Substitutions in a nanobody directed at a Paulinella glutaredoxin-like protein

The site on the Paulinella glutaredoxin-like protein posed a mixed chemical problem. Aliphatic side chains from a helix and a neighbouring strand lay beside charged residues and exposed backbone, so a binder had to cover nonpolar surface without stranding polar groups away from water. All structures and binding effects described here were inferred by computation rather than observed.

Target sequence: MQLILFTRPGCCLCEGLAKRLALISLPFSIILVNIDKSSKLKLIYNYRVPVLAQRLNGECRELAVISPRLKGTGLMNWLTRNIEL

Starting nanobody: QVQLVESGGGLVQAGGSLRLSCAASGATDSINKMTWFRQAPGKEREFVAAVLVLFGVTTYLPSVKGRFTISRDNAKNTVYLQMSSLKPEDTAVYYCGGRTNINPGRGNNPDYWGQGTQVTVSS

Co-folded model of the target and the binder:
Amino acid sequence: MQLILFTRPGCCLCEGLAKRLALISLPFSIILVNIDKSSKLKLIYNYRVPVLAQRLNGECRELAVISPRLKGTGLMNWLTRNIEL
Amino acid sequence: QVQLVESGGGLVQAGGSLRLSCAASGATDSINKMTWFRQAPGKEREFVAAVLVLFGVTTYLPSVKGRFTISRDNAKNTVYLQMSSLKPEDTAVYYCGGRTNINPGRGNNPDYWGQGTQVTVSS
Repeated sequence: MQLILFTRPGCCLCEGLAKRLALISLPFSIILVNIDKSSKLKLIYNYRVPVLAQRLNGECRELAVISPRLKGTGLMNWLTRNIEL
Repeated sequence: QVQLVESGGGLVQAGGSLRLSCAASGATDSINKMTWFRQAPGKEREFVAAVLVLFGVTTYLPSVKGRFTISRDNAKNTVYLQMSSLKPEDTAVYYCGGRTNINPGRGNNPDYWGQGTQVTVSS
């Protein structure tokens, strides 16, 4: 199981979320995908970044929008509650 | 896969400066975090600095903060470590590392390592 953060350079909300995610220790990986490197991804996500999605068993499911104020232990707990196992 | 090649090491007097380079090649789009580690003789590998490639967000070992600067040139797939005010205790082999994931997980070890470059600081 893996989390994917769809993002782009110059997105302030994306940078902030990436910083907060990089500080938490979780039993699964979080990767960044730069949507600007794919016309297909830009078509889907261009006006919507940041989007956090769960990849499980080859399927990708978008999570709900994460509050910009959510960080640390609160962010960890929110992820645990919103991820399907 | 990804190959990492460090360069720029050498001998320098205390108080001096060096700039290390790490050139990445191969499937570099999958690398989201670049790191520098160092290893002195008889000691374990020690984290030095990291950068989130997409955003330029940096983290440093406290003992090098203010003296070392990590930076990147995405056009050249190259990460740098500018070292200033060097001390004899900075003597080590410096290793570049690359990670696909950004979070700590179970440790901060890179997925890919370079072969290292020697830095020797004489008093």

Residues were numbered sequentially along each chain, without an antibody scheme. Initially, the binder's CDR2 lay against the target's Cys14 to Lys19 helical stretch and nearby strands, CDR1 reached target Leu32 and Lys37, and CDR3 followed the loop and strand from target Ile24 to Ile30. Each candidate was made from, and compared with, the parent sequence, meaning the best design up to that point.

(1) With leucine 54 changed to phenylalanine in CDR2, the binder was predicted to rank below the parent sequence. Leu54 had rested on target Pro9 and Asn34. The ring also reached target Thr7, Arg8, Leu32 and Val33, but binder Val57 lost contact with target Glu15. The added bulk may have shifted the loop, at a cost that wider coverage did not repay.

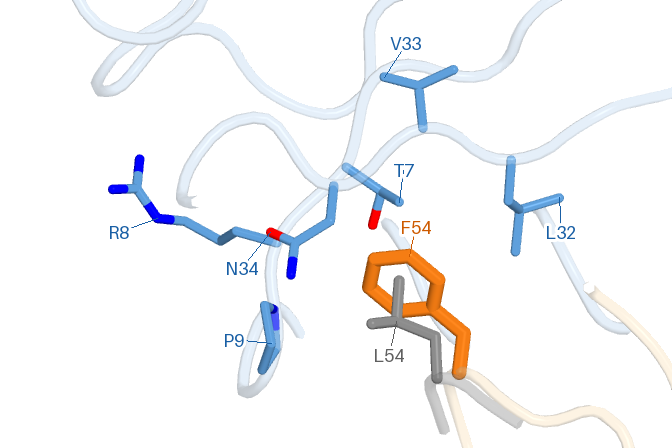
Leucine 54 (gray) to phenylalanine (orange), with target Thr7 to Pro9 and Leu32 to Asn34 in blue. Only one of the repeated predictions is pictured each time, with dashes for its possible hydrogen bonds; a bond that most other predictions lack is treated as absent in the text.

(2) Once phenylalanine 55 to tryptophan in CDR2 and asparagine 101 to phenylalanine in CDR3 were introduced, the binder was expected to hold the target far more loosely. Phe55 had sat among target Thr7, Cys14, Glu15, Ala18 and Leu32, and Asn101 against target Ser29. The candidate could not be placed reliably. Crowding was plausible, but neither substitution could be singled out.

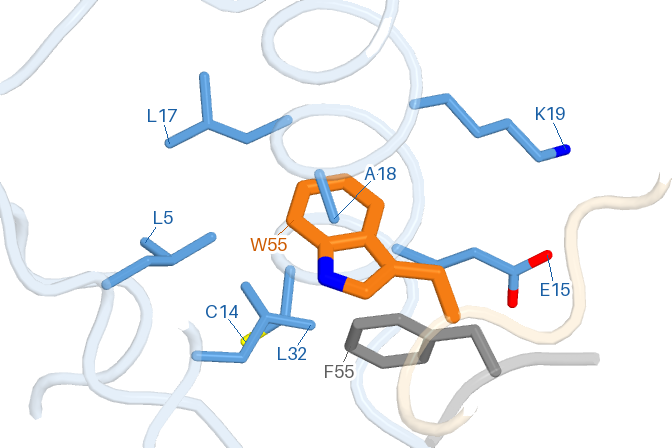
Phenylalanine 55 to tryptophan, overlaid on the earlier pose, near target Cys14, Glu15, Ala18 and Leu32.

(3) Introduced into CDR3, asparagine 103 to isoleucine gave a severely compromised predicted affinity. Asn103 had hydrogen-bonded to the backbone of target Phe28 and Ile30. Isoleucine is similar in size, but its side chain cannot form such bonds, which probably explained why no dependable binding mode emerged.

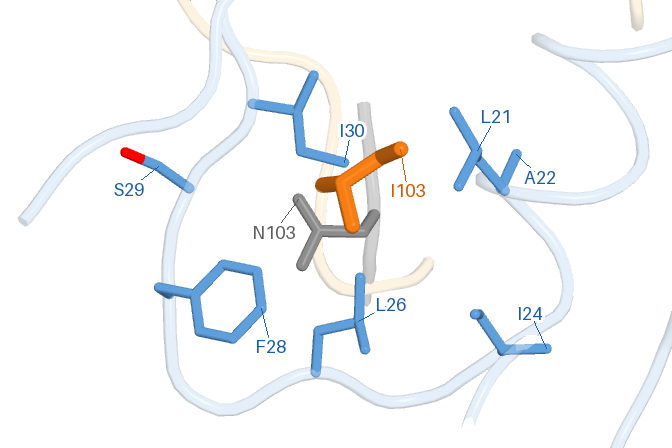
Asparagine 103 to isoleucine, with target Ile24, Phe28 and Ile30.

(4) Asparagine 101 to methionine in CDR3 seemed to leave computed affinity roughly intact. Both side chains lay against target Ser29, so the longer thioether found no new partner and the amide appeared dispensable. The parent sequence was kept.

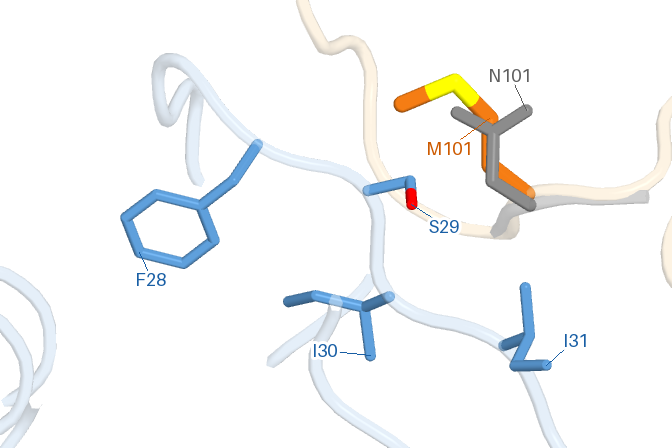
Asparagine 101 to methionine, beside target Phe28 to Ile31.

(5) Against the parent sequence, the asparagine 103 to tyrosine candidate lost heavily on predicted affinity. The CDR3 amide that had bonded to target Phe28 and Ile30 was gone, and the complex became uncertain. Tyrosine's hydroxyl, at the end of a rigid ring, was presumably too far out to take its place.

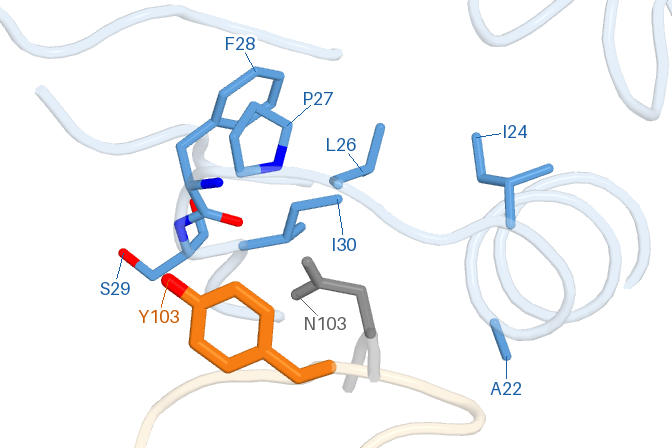
Asparagine 103 to tyrosine, beside target Leu26 to Ile30.

(6) The modelled interaction between the target and the proline 104 to arginine candidate was essentially unaffected. In CDR3, Pro104 had touched target Leu23 and Ile24, whereas arginine touched Leu23 and Ser25 and formed a main-chain hydrogen bond with Ile24. That bond may have been offset by the loss of proline's rigidity. Proline was retained.

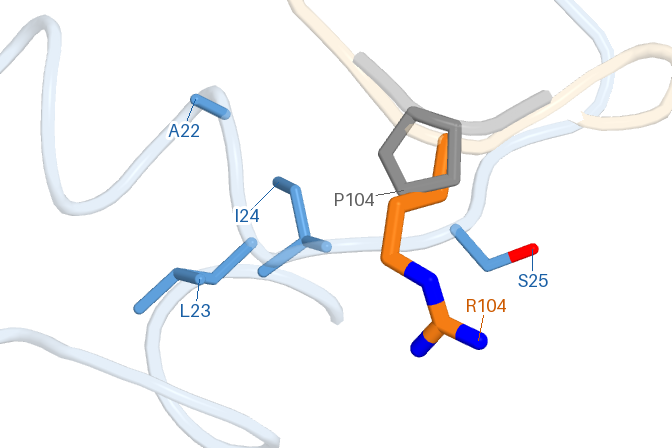
Proline 104 to arginine, beside target Ala22 to Ser25.

(7) With valine 57 to threonine in CDR2 and asparagine 103 to leucine in CDR3, the binder ranked far below the parent sequence in the predictions. Val57 had leaned on target Glu15 and Lys19, but no trustworthy structure showed what threonine did there. Loss of the Asn103 hydrogen bonds was the likelier cause, given candidates 3 and 5, although the effects were not separated.

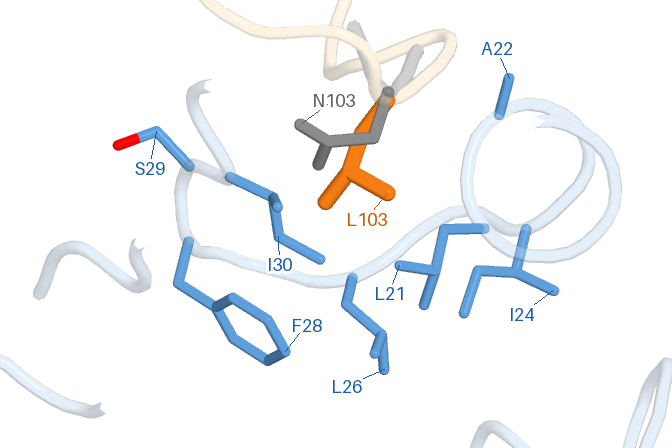
Asparagine 103 to leucine, with target Ala22, Phe28 and Ile30.

(8) Once phenylalanine 55 was changed to leucine in CDR2, the binder was predicted to grip the target more tightly. Leucine kept contact with target Cys14, Glu15 and Leu32 while giving up Thr7 and Ala18. Binder Leu54 gained target Leu32, and the salt bridge from binder Asp29 to target Lys37 disappeared. A smaller hydrophobic side chain may have let the loop settle more comfortably between helix and strand. This candidate became the parent sequence.

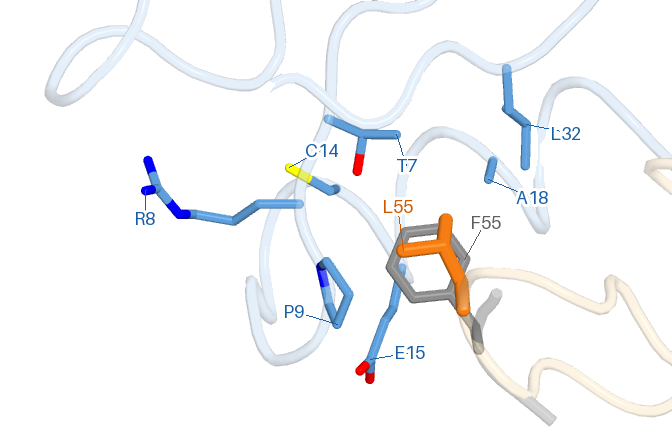
Phenylalanine 55 to leucine, with target Thr7, Cys14, Glu15, Ala18 and Leu32.

(9) Placed in CDR3, asparagine 101 to histidine gave a computed affinity that was broadly conserved. Like asparagine and methionine, the imidazole simply rested on target Ser29, suggesting a contact with little chemical preference. The substitution was not carried forward.

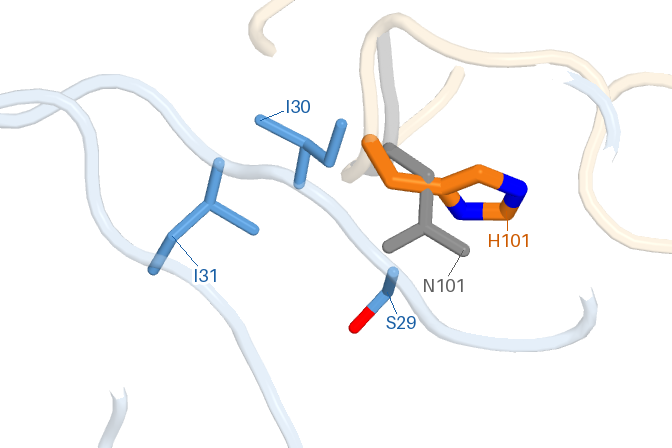
Asparagine 101 to histidine, beside target Ser29 to Ile31.

(10) Asparagine 32 to leucine in CDR1 appeared to diminish predicted affinity sharply. Binder Asn32 had lain against target Leu32, and without it no convincing complex was found. Although its neighbour was hydrophobic, this position probably needed a polar group facing the strand's backbone, to which it had hydrogen-bonded in the starting design.

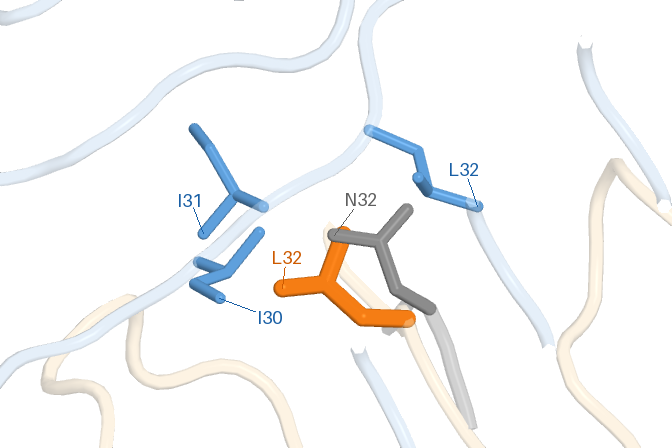
Binder asparagine 32 to leucine, overlaid on the earlier pose, beside target Ile30 to Leu32.

(11) Against the parent sequence, the CDR3 candidate combining asparagine 103 to glycine with glycine 105 to proline lost by a wide margin on modelled affinity. Gly103 only grazed target Ala22, forfeiting the bonds to Phe28 and Ile30. Pro105 made no lasting contact where glycine's backbone had bonded to target Ser25. A new hydrogen bond from binder Asn101 to the target's Ile30 backbone evidently did not compensate, and each substitution's share remained unresolved.

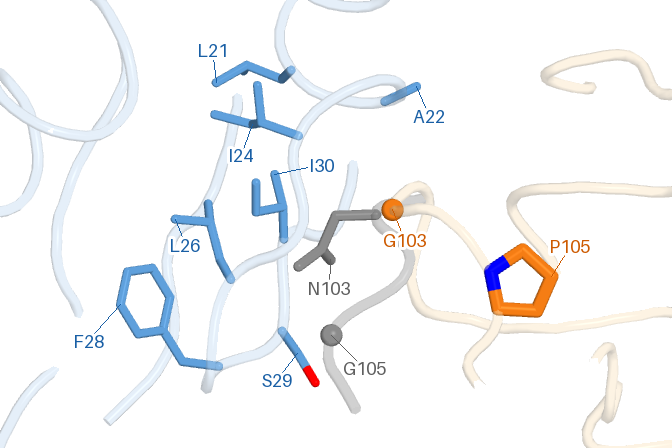
Asparagine 103 to glycine and glycine 105 to proline, with target Ala22, Phe28 and Ile30.

(12) The predicted interaction between the target and the candidate carrying asparagine 32 to methionine and asparagine 103 to leucine suffered greatly. The CDR1 amide beside target Leu32 and the CDR3 amide bonded to target Phe28 and Ile30 both gave way to nonpolar groups, and the binder had no clear placement. Either loss might have sufficed.

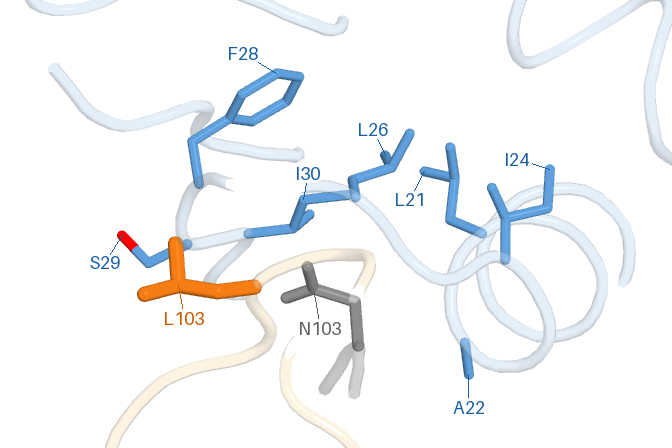
Asparagine 103 to leucine, overlaid on the earlier pose, with target Ile24, Phe28 and Ile30.

(13) With asparagine 32 changed to glutamine, the binder was expected to rank above the parent sequence. Where this CDR1 residue had merely touched target Leu32, glutamine also met Ile31 and hydrogen-bonded to the Leu32 backbone. The extra methylene probably brought the amide within better reach. Binder Leu54 gained target Thr7 and Val33, and binder Asn103 gained target Ser29, while binder Ile102 left target Ala18. Gln32 joined Leu55 in the parent sequence.

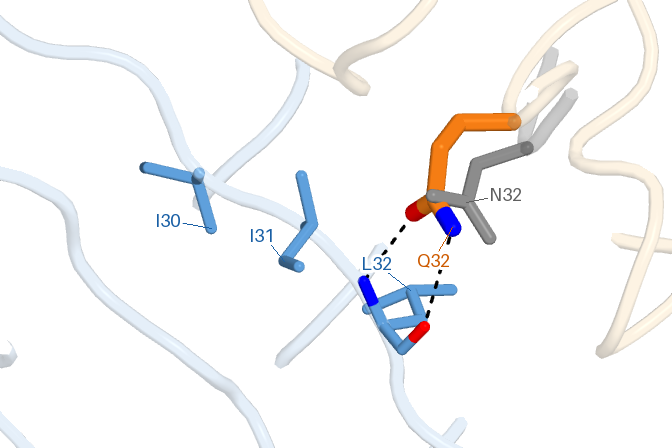
Binder asparagine 32 to glutamine, beside target Ile30 to Leu32.

(14) Arginine 99 to isoleucine in CDR3 seemed to reduce computed affinity drastically. Neither residue held a stable contact with the target, so direct contacts did not explain the result. Binder Leu52, Leu54 and Asn101 lost target Ala18, Val33 and Ser29, respectively, suggesting that arginine helped maintain the shape of the binding loops.

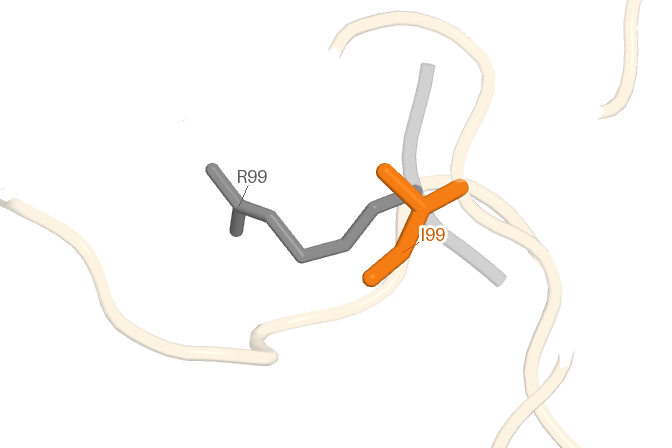
Arginine 99 to isoleucine, with no target residue near enough to be drawn.

(15) Introduced into CDR2, leucine 54 to tyrosine gave a weaker predicted affinity. Leu54 by then touched target Thr7, Pro9, Leu32, Val33 and Asn34, of which tyrosine kept only Leu32 and Asn34. As with phenylalanine, a flat ring apparently suited this surface less well than a branched aliphatic group.

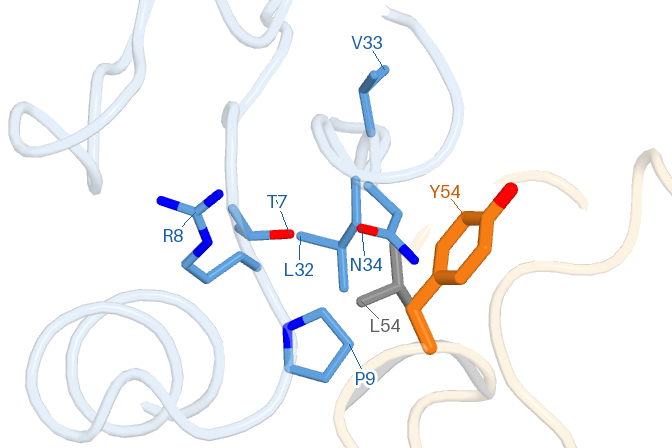
Leucine 54 to tyrosine, with target Thr7 to Pro9 and Leu32 to Asn34.

(16) Against the parent sequence, the CDR3 candidate combining threonine 100 to arginine with glycine 105 to asparagine won on predicted affinity. Position 100 only brushed target Ile31 before and after, whereas Asn105 lay against target Phe28, where the parent's glycine had no persistent contact. Binder Ile102 gained target Leu21, and binder Asn103 exchanged target Ser29 for Ala22 and a hydrogen bond to the Ile24 backbone. Binder Pro104 lost target Ala22. The loop seemed to have reseated, although neither substitution alone could be credited. Both were carried forward.

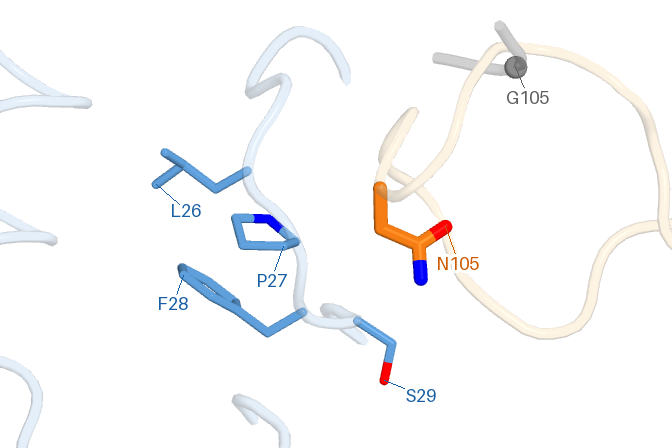
Glycine 105 to asparagine, with the earlier binder overlaid on the new pose, beside target Leu26 to Ser29.

(17) Once leucine 52 was changed to tyrosine in CDR2, the binder was modelled as binding much more loosely. Leu52 had bridged target Ala18 and Leu32, but tyrosine met only Ala22. Binder Ile102 moved from target Leu21 and Ala22 to Ala18, and binder Leu55 lost a contact it had regained with target Thr7. Although binder Asn103 and Pro104 recovered target Ser29 and Ala22, respectively, the bulky phenol probably disturbed the hydrophobic centre of the interface.

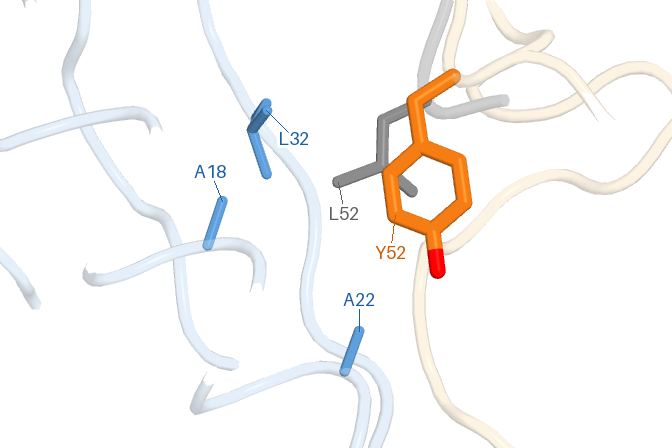
Leucine 52 to tyrosine, with target Ala18, Ala22 and Leu32.

(18) The computed interaction between the target and the leucine 54 to tyrosine candidate, now made with Arg100 and Asn105 present, suffered. Tyrosine again kept target Leu32 and Asn34 but lost Thr7, Pro9 and Val33, implying a local mismatch in CDR2 that the altered CDR3 did not relieve.

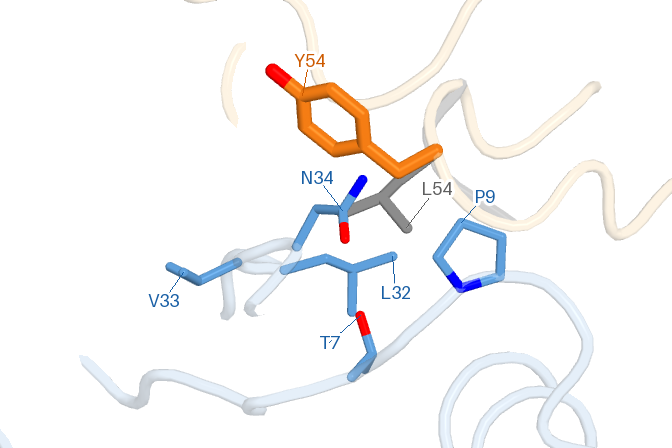
Leucine 54 to tyrosine, with target Thr7, Pro9 and Leu32 to Asn34.

The best design overall was candidate 16, which carried Gln32, Leu55, Arg100 and Asn105. It was predicted to bind far better than the starting nanobody, and its interface was modelled with confidence.

Final sequence: QVQLVESGGGLVQAGGSLRLSCAASGATDSIQKMTWFRQAPGKEREFVAAVLVLLGVTTYLPSVKGRFTISRDNAKNTVYLQMSSLKPEDTAVYYCGGRRNINPNRGNNPDYWGQGTQVTVSS

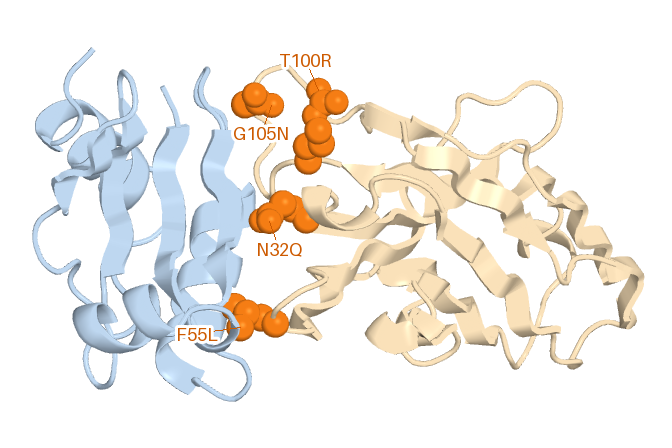
The final complex, with the target in pale blue, the binder in pale orange and side chains that differ from the start as orange spheres.

Overall, the predictions favored an aliphatic centre flanked by amides that engaged the target's backbone. Binder Leu52, Leu54, Leu55 and Ile102 covered the helix and adjacent strands, with Val57 alongside, and Ile102 also paired its backbone with that of target Ile30. Glutamine was preferred at binder position 32, where it reached the target's Leu32 backbone, and asparagine at 103, where it bonded to the backbone of target Ile24, Phe28 and Ile30. Binder Arg100 and Asn105 were favored as a pair, while positions 101 and 104 tolerated the single substitutions tried. The predictions argued against aromatic rings at binder positions 52, 54 and 55, against removing the amide at 32 or 103, and against assuming that Arg99 was expendable because it lacked a steady target contact.